# Mutating a nanobody against a DUF1569 domain-containing protein

## The starting design and how it sat

The target was a DUF1569 domain-containing protein, and the binder was a nanobody (VHH). All structures and effects on binding described here were computed from predicted models of the complex rather than measured.

Target sequence: MIATKNKKEFLTQQVNELLKNLKPDTEPAFGLMTPQHMVEHLTLGIKISVKRHGEPEDPPTEKQLGFQRFIKNGAILKHKPSDKTKADLPELIYDNIEEAIEEIAVGVERFYNHYEANPGFKCCNKFFGELGFTDLELFHYQHFRFHFWQFGLLEKYP

Starting nanobody: EVKLVESGGGLVQPGGSLRLSCAASGFISSMSLTGWYRQTPGKQRDLVADITSGDSTYYGDSVKGRFTISRDNTKNTVYLQMNSLKPEDTAVYYCARIVLIFFLLREYWGQGTQVTVSS

A model of the two together, with the target as the first chain:
Amino acid sequence: MIATKNKKEFLTQQVNELLKNLKPDTEPAFGLMTPQHMVEHLTLGIKISVKRHGEPEDPPTEKQLGFQRFIKNGAILKHKPSDKTKADLPELIYDNIEEAIEEIAVGVERFYNHYEANPGFKCCNKFFGELGFTDLELFHYQHFRFHFWQFGLLEKYP
Amino acid sequence: EVKLVESGGGLVQPGGSLRLSCAASGFISSMSLTGWYRQTPGKQRDLVADITSGDSTYYGDSVKGRFTISRDNTKNTVYLQMNSLKPEDTAVYYCARIVLIFFLLREYWGQGTQVTVSS
Repeated sequence: MIATKNKKEFLTQQVNELLKNLKPDTEPAFGLMTPQHMVEHLTLGIKISVKRHGEPEDPPTEKQLGFQRFIKNGAILKHKPSDKTKADLPELIYDNIEEAIEEIAVGVERFYNHYEANPGFKCCNKFFGELGFTDLELFHYQHFRFHFWQFGLLEKYP
Repeated sequence: EVKLVESGGGLVQPGGSLRLSCAASGFISSMSLTGWYRQTPGKQRDLVADITSGDSTYYGDSVKGRFTISRDNTKNTVYLQMNSLKPEDTAVYYCARIVLIFFLLREYWGQGTQVTVSS
């Protein structure tokens, strides 16, 4: 059952329960990330979604509009074939996966607290220009579920 | 390293059709924007059409209704079907793929393929 009404419930509650099944050596179904790379990747994404980097383009660039359309149209990700090597992975920030997992919960809590306190706030960056809470929540909902499915924590995606 | 290979260009009479292909290899992102741009000598590249990794499309006004962008995930290939071609469509067509890699934006461009619409 997909909890379409419950993006907040998924991100604030189910994420922590599902991560209990993630082990340091869990193999992804595809791609090169380790479990810790995946957790840190999700954490970085949610932490930057409450920030403004630079001044917004007015009007947004064609590339920014393209990424906004992706998100607004459902933000459904898909895996694709790759021949990348592990040398292309970013360096890990945390000492171990347990610390990295704790930071997801911190990031999710800060995300919701920020937009509850600042409902009109727009995240700003060079990827999509400006987006607000509704678009960002949808993106995080799909992004977490995609990678959880990638690592066997969810049986289905989308 | 990501490589984009365009094919399908050529010489065609007005009213004709061509199908451009853009095959990608090297690196695959789950979040990307792939598009076709065209350039005539002395001018900037113009966006013709693009498609997101979520299959949302965009068409420039001059090609809307005549061109169709699509993708084949199994071959990691994006196509541009160009119908009812006009002399004004003559240009070098470039495939571009814009990806988010660990929250860094990367642009990859093909070498270009010539499309000539002439009697």

Residues are numbered sequentially along each chain, not by an antibody scheme.

The nanobody engaged the target with all three binding loops. In CDR3, F102 lay against target M33, H41, L89 and P90, while F103 rested on the helix carrying target H41, L44, G45 and I48. Binder M31, T52, I98 and L105 gathered around target F67 and F70 on another helix. Binder D50, D55 and E107 formed salt bridges with target R69, K78 and K63, respectively.

Each mutant was built on the best design so far, called the reference, and compared with it. The starting design was the first reference.

## G54->I/F102->L

Binder G54 in CDR2 only brushed target F70, N73 and I76, whereas F102 packed against target M33, H41, L89 and P90. The prediction for G54->I/F102->L: a far worse binder.

The mutant could not be placed reliably on the target, so there were no new contacts to read. Leucine may have filled the phenyl ring's site poorly, or isoleucine may have strained CDR2. Neither mutation was kept.

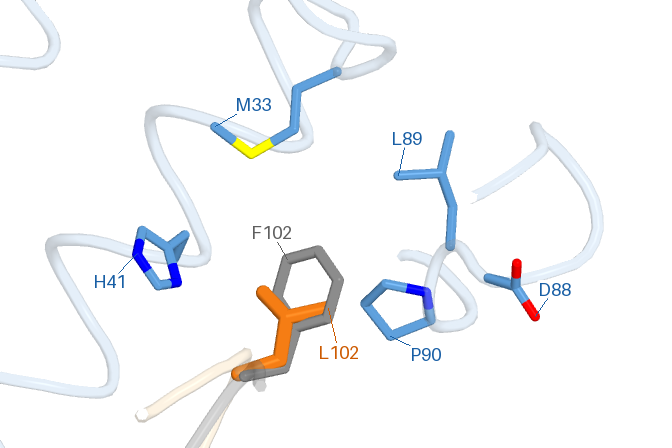
Binder F102->L beside target M33, H41, L89 and P90, with the old side chain in gray, the new one in orange and target residues in blue. In every panel, a dashed line is a polar contact in that particular model; the discussion ignores those that don't recur across predictions.

## I98->L/F103->H

In CDR3, I98 touched target K63 and F67, and F103 touched target H41, L44, G45, I48 and F127. With I98->L/F103->H included, the binder was expected to fall far short of the reference.

No trustworthy pose emerged. Histidine is more polar than phenylalanine and may have suited this largely nonpolar surface badly, although the altered branching at position 98 could also have mattered. The reference stayed.

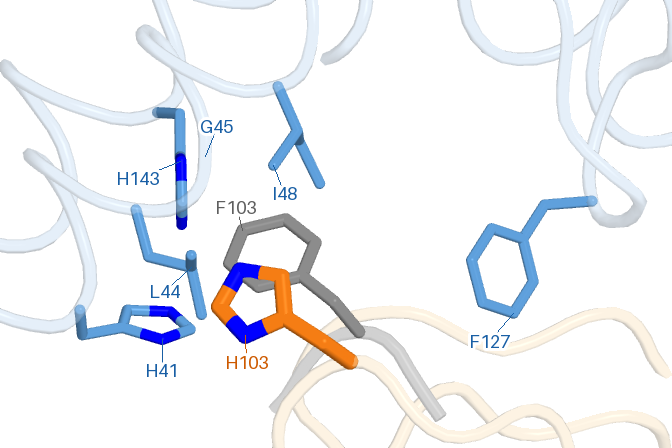
Binder F103->H among target H41, L44, G45, I48, F127 and H143.

## L105->E

Binder L105 in CDR3 leaned on the rings of target F67 and F127. Taken alone, L105->E was predicted to bind less tightly than the reference.

The glutamate gave up both rings and formed a salt bridge with target K63. Elsewhere, binder M31 reached target L77, and binder F103 reached target H143. These gains apparently did not repay the lost hydrophobic packing, perhaps because K63 already had a partner in binder E107. Leucine was retained.

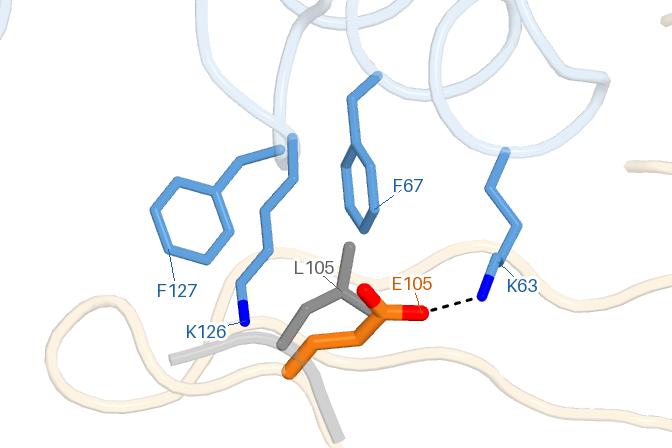
Binder L105->E with target K63, F67, K126 and F127.

## M31->I

Binder M31 in CDR1 sat against an aromatic cluster of target F67, F70 and F139. Here the computed verdict on M31->I was that it bound far better.

Isoleucine kept those partners and added target L77. In the binder framework, R71 no longer sat near the like charges of target K78 and K80, and both R71 and binder N73 hydrogen-bonded to target H79. A stiffer, branched side chain probably fitted the cluster well and helped the neighboring surface settle. This mutant became the reference.

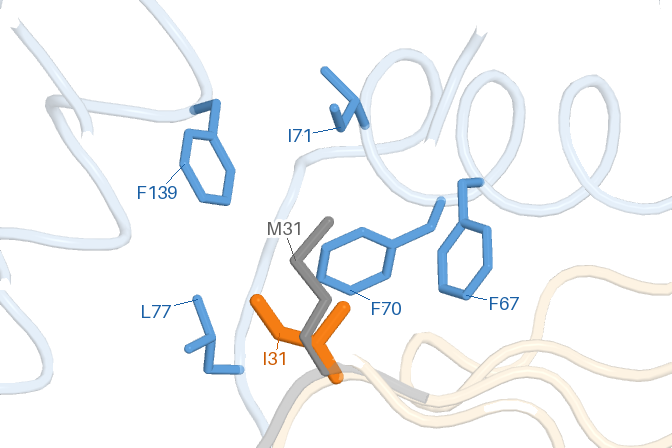
Binder M31->I with target F67, F70, I71, L77 and F139.

## L105->N

In the new reference, binder L105 still contacted target F67 and F127. L105->N, as modelled: a far worse binder.

Asparagine held on to F127 but lost F67. Binder I28 also left target S82, and binder R71 lost its hydrogen bond to target H79. Both a charged and a neutral polar residue had now done poorly here, suggesting that these rings needed a nonpolar partner. The mutation was dropped.

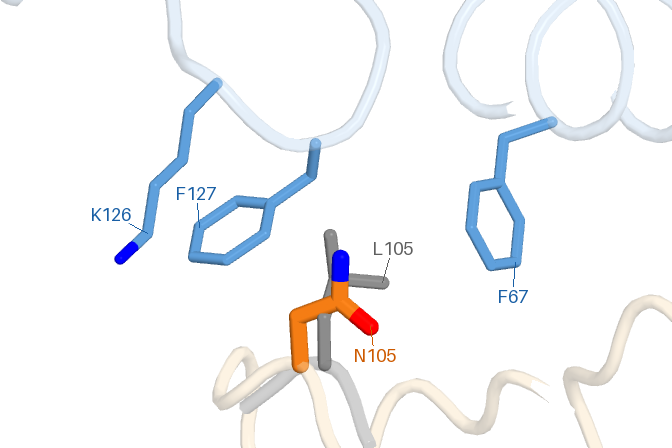
Binder L105->N with target F67, K126 and F127.

## I28->L/T57->D

Binder I28 in CDR1 rested on target S82 and T85, while T57 in CDR2 grazed target R69. With I28->L/T57->D in place, the binder was predicted to track the reference closely.

L28 made only glancing contact with target K80, and D57 formed no salt bridge with R69. Binder S56 gained hydrogen bonding to R69, while binder R71 lost its packing on target H79. Small gains and losses at the rim may have cancelled, and the reference was unchanged.

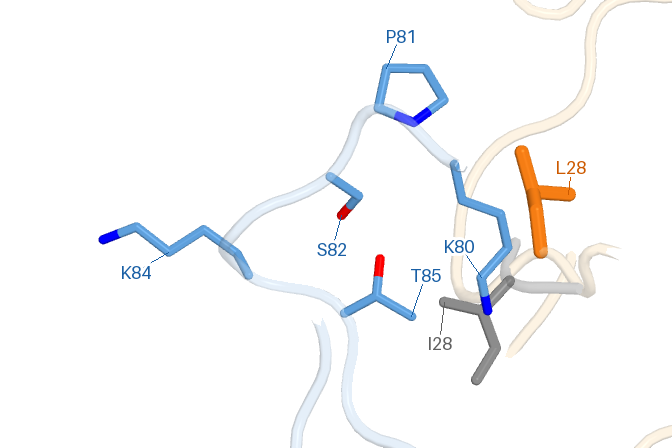
Binder I28->L near target K80, P81, S82, K84 and T85.

## G54->Q/L100->F

Binder G54 lay just within reach of target F70, I76 and K78, and L100 in CDR3 packed against target F127. Taken together, G54->Q/L100->F was expected to bind far less tightly than the reference.

Both larger side chains found partners: Q54 met target F70, N73 and A75, and F100 met target F67 and F127. However, binder R71 and N73 stopped packing against target H79, and R71 again approached the positive charge of target K78. The added bulk may have shifted the binder, so that local gains came at a cost elsewhere. The pair was discarded.

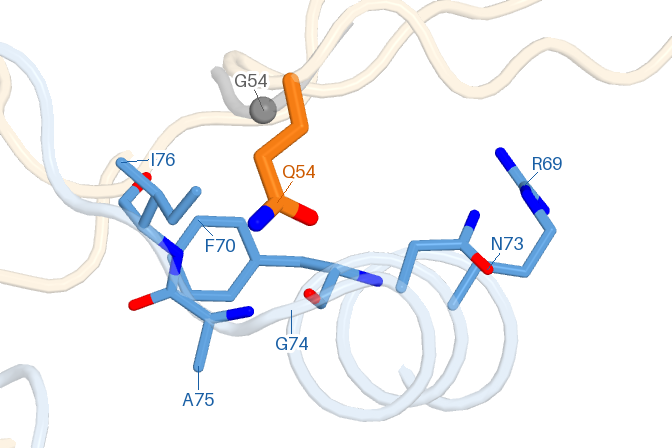
Binder G54->Q with target R69, F70, N73, A75 and I76.

## S53->T

Binder S53 in CDR2 made a backbone hydrogen bond to target H79. The modelled result for S53->T was that it bound worse.

Threonine packed against target F70 and L77 instead, and binder R71 and N73 lost their hydrogen bonds to H79. New contacts from binder G26 to target D83 and binder Y58 to target R69 did not compensate. The extra methyl group probably disturbed the polar network around H79, and serine stayed.

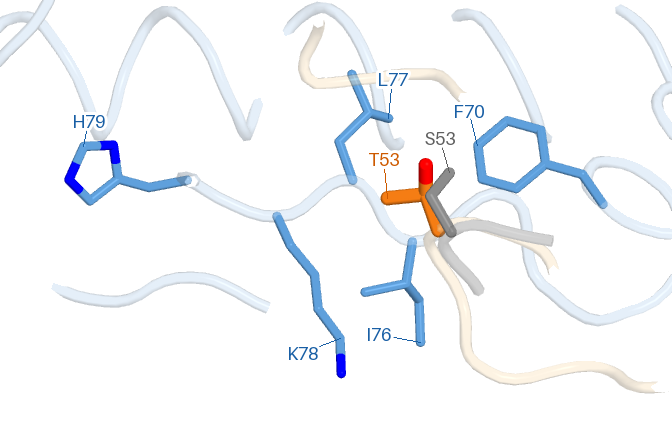
Binder S53->T with target F70, I76, L77, K78 and H79.

## S30->W/L33->D

In CDR1, S30 touched target L77 and F146, and L33 lay along target K63, G66 and F67. The prediction for S30->W/L33->D: a much poorer binder.

The complex had no dependable pose. Tryptophan may have been too large for its site, and aspartate would have put a charge where leucine had covered a helix face. Either could explain the result, and neither was carried forward.

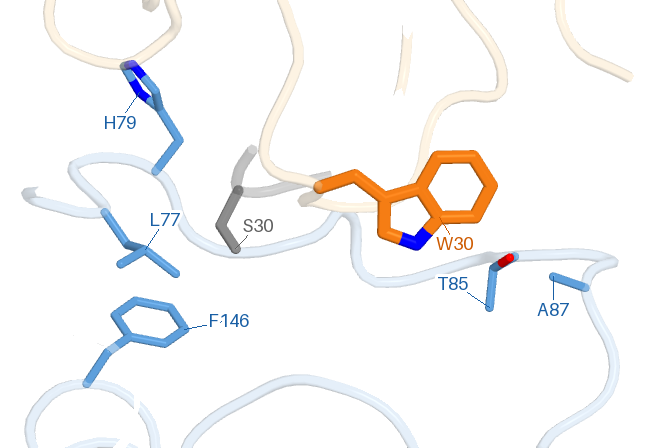
Binder S30->W, laid onto the earlier design's pose, with target L77, H79, T85, A87 and F146.

## S30->D/I101->Y

Binder S30 again started against target L77 and F146, while I101 in CDR3 had no consistent target contact. With S30->D/I101->Y included, the binder was predicted to outbind the reference.

Y101 packed against target D88 and hydrogen-bonded to its backbone, whereas D30 only skimmed target L77 and H147. Binder S53 gained a backbone-to-backbone hydrogen bond with target K78. Binder D55 traded its salt bridge with K78 for packing there and a hydrogen bond to target H79, and binder I28 and I31 lost target S82 and L77, respectively.

Giving an idle position a partner was a plausible source of the gain, though neither mutation was tested alone. Both entered the reference, alongside I31.

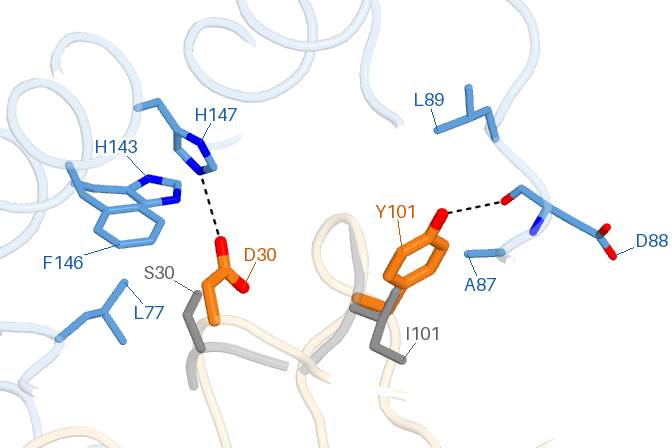
Binder S30->D/I101->Y with target L77, A87, D88, L89, F146 and H147.

## T52->M/E107->Q

Binder T52 in CDR2 touched target F70, and E107 in CDR3 packed against target K63 and formed a salt bridge with it. As a pair, T52->M/E107->Q was computed to bind far less tightly than the reference.

No convincing bound arrangement was found. Glutamine removed the charge needed for the salt bridge, and the longer methionine may have crowded F70, but their effects could not be separated. The reference stood.

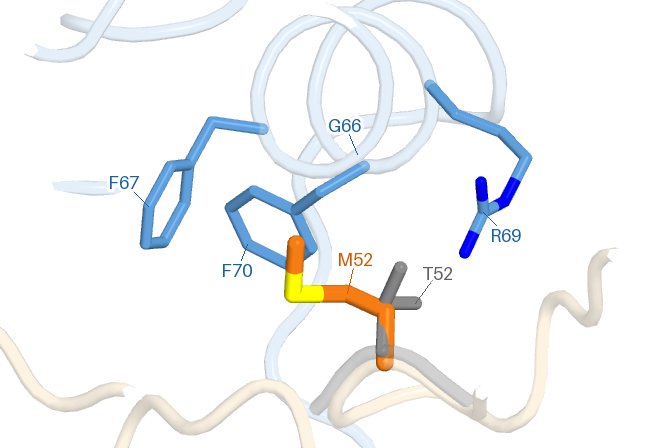
Binder T52->M, laid onto the earlier design's pose, with target G66, F67, R69 and F70.

## S53->F/F102->T

Binder S53 paired its backbone with that of target K78, and F102 still lay against target M33, H41, L89 and P90. The computed verdict on S53->F/F102->T was that it bound far worse.

Its position on the target was too uncertain to assign contacts. Threonine probably could not replace the ring at 102, and phenylalanine added bulk at 53, where even threonine had been unfavorable. Both mutations were left behind.

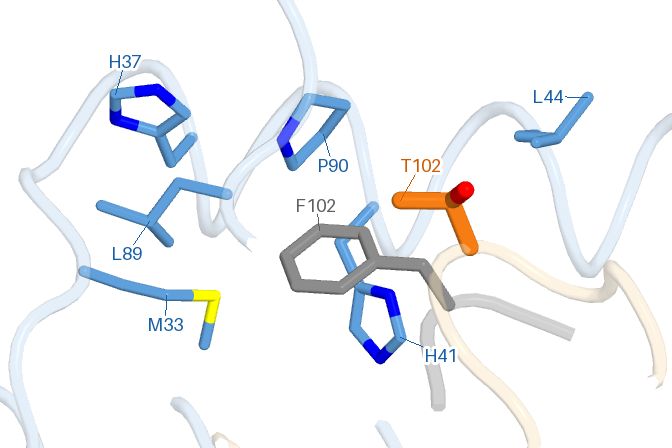
Binder F102->T with target M33, H37, H41, L44, L89 and P90.

## D30->Y/G54->V

Binder D30 made light contact with target L77 and H147, as G54 did with target F70, I76 and K78. D30->Y/G54->V, by prediction: a far worse binder.

Y30 packed against target F30, L77, H79 and F146, and V54 against target F70 and I76. Meanwhile, binder S53 lost its backbone bond to target K78, and binder D55 lost its packing on K78 and its hydrogen bond to H79. The larger residues may have pried CDR2 away from this target loop, or valine may have resisted a backbone shape that glycine allowed. Neither was kept.

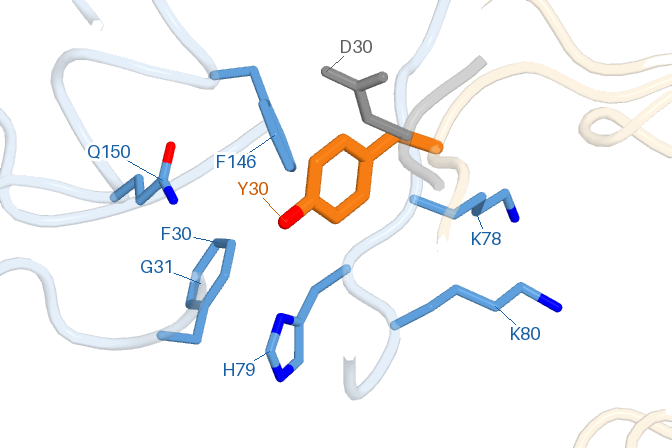
Binder D30->Y with target F30, K78, H79, K80 and F146.

## Y101->R

Binder Y101 rested on target D88 and hydrogen-bonded to its backbone. With Y101->R present, the binder was expected to underperform the reference.

Arginine found no lasting contact, despite the negative charge on D88. This single mutation suggested that the tyrosine's packing and hydrogen bond were useful, and that a flexible side chain of complementary charge was no substitute. Tyrosine stayed.

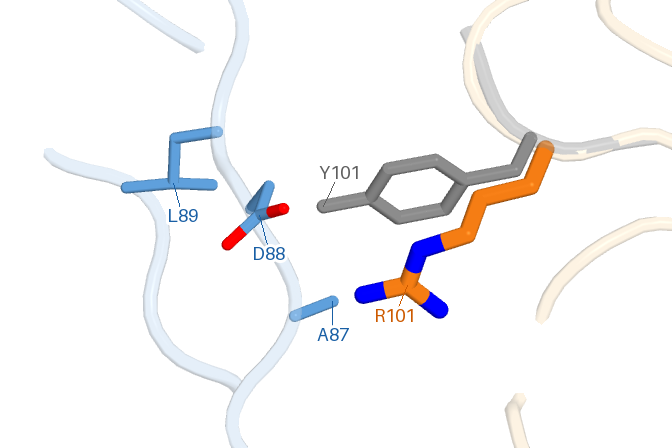
Binder Y101->R with target A87, D88 and L89.

## Y101->R/F103->G

Binder Y101 engaged target D88, while F103 now touched target H41, L44, G45, I48, F127, F139 and H143. Taken together, Y101->R/F103->G was predicted to bind less tightly than the reference.

R101 hardly reached D88, and G103 kept only a faint contact with F127. Binder D55 lost target H79, and binder L100 lost target F128. Removing the ring probably left a hydrophobic surface uncovered, but the contacts did not explain why the setback was broadly like that of Y101->R alone. The reference was retained.

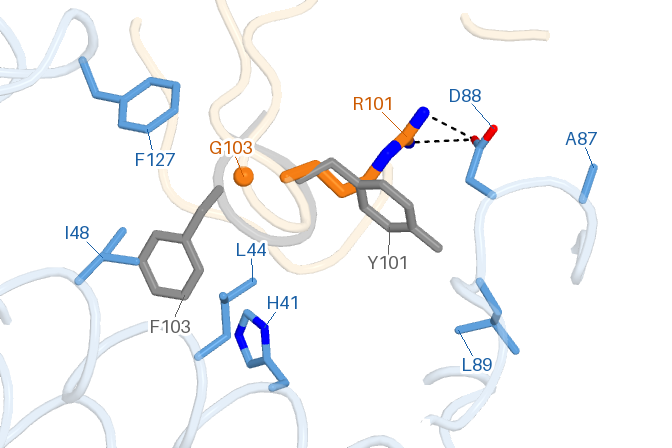
Binder Y101->R/F103->G with target H41, L44, I48, D88 and F127.

## The resulting design

The best design overall carried S30->D/M31->I/I101->Y. It was predicted to bind far better than the starting nanobody, and its interface was modelled with confidence.

Final nanobody: EVKLVESGGGLVQPGGSLRLSCAASGFISDISLTGWYRQTPGKQRDLVADITSGDSTYYGDSVKGRFTISRDNTKNTVYLQMNSLKPEDTAVYYCARIVLYFFLLREYWGQGTQVTVSS

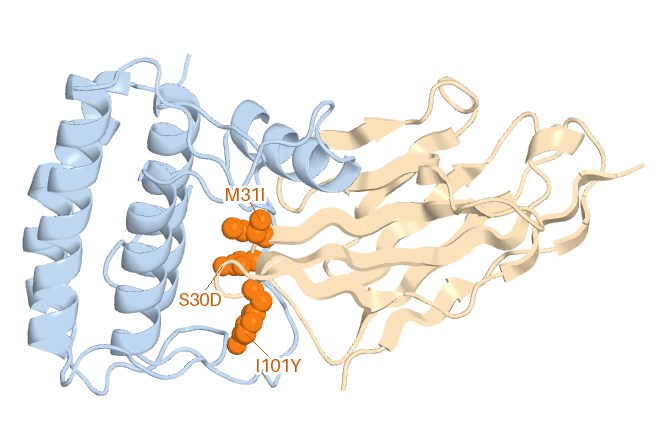
The whole final complex, with the target in pale blue, the binder in pale orange and the side chains changed by S30->D/M31->I/I101->Y as orange spheres.

## What this target wants from a binder

The predictions favored nonpolar side chains against target F67, F70, F127 and F139. The clearest evidence was for isoleucine at binder position 31 and leucine at 105, with I98 and L100 packing alongside. Binder F102 and F103 covered the surface around target H41. Every mutant that replaced either ring did worse, though each also carried a second mutation.

Around that core, the predictions favored tyrosine at binder position 101, facing target D88, and a compact CDR2 with S53 and G54, where S53 and D55 bonded to target K78 and H79. The best design also kept the salt bridges from binder D50 and E107 to target R69 and K63.

The changes to avoid, by the same predictions, were polar residues at binder position 105, arginine at 101 and extra bulk at 53. Paired mutations also cautioned against enlarging G54 or placing a large aromatic residue at 30. New packing was not favored when it came with a weakened network around target K78 and H79.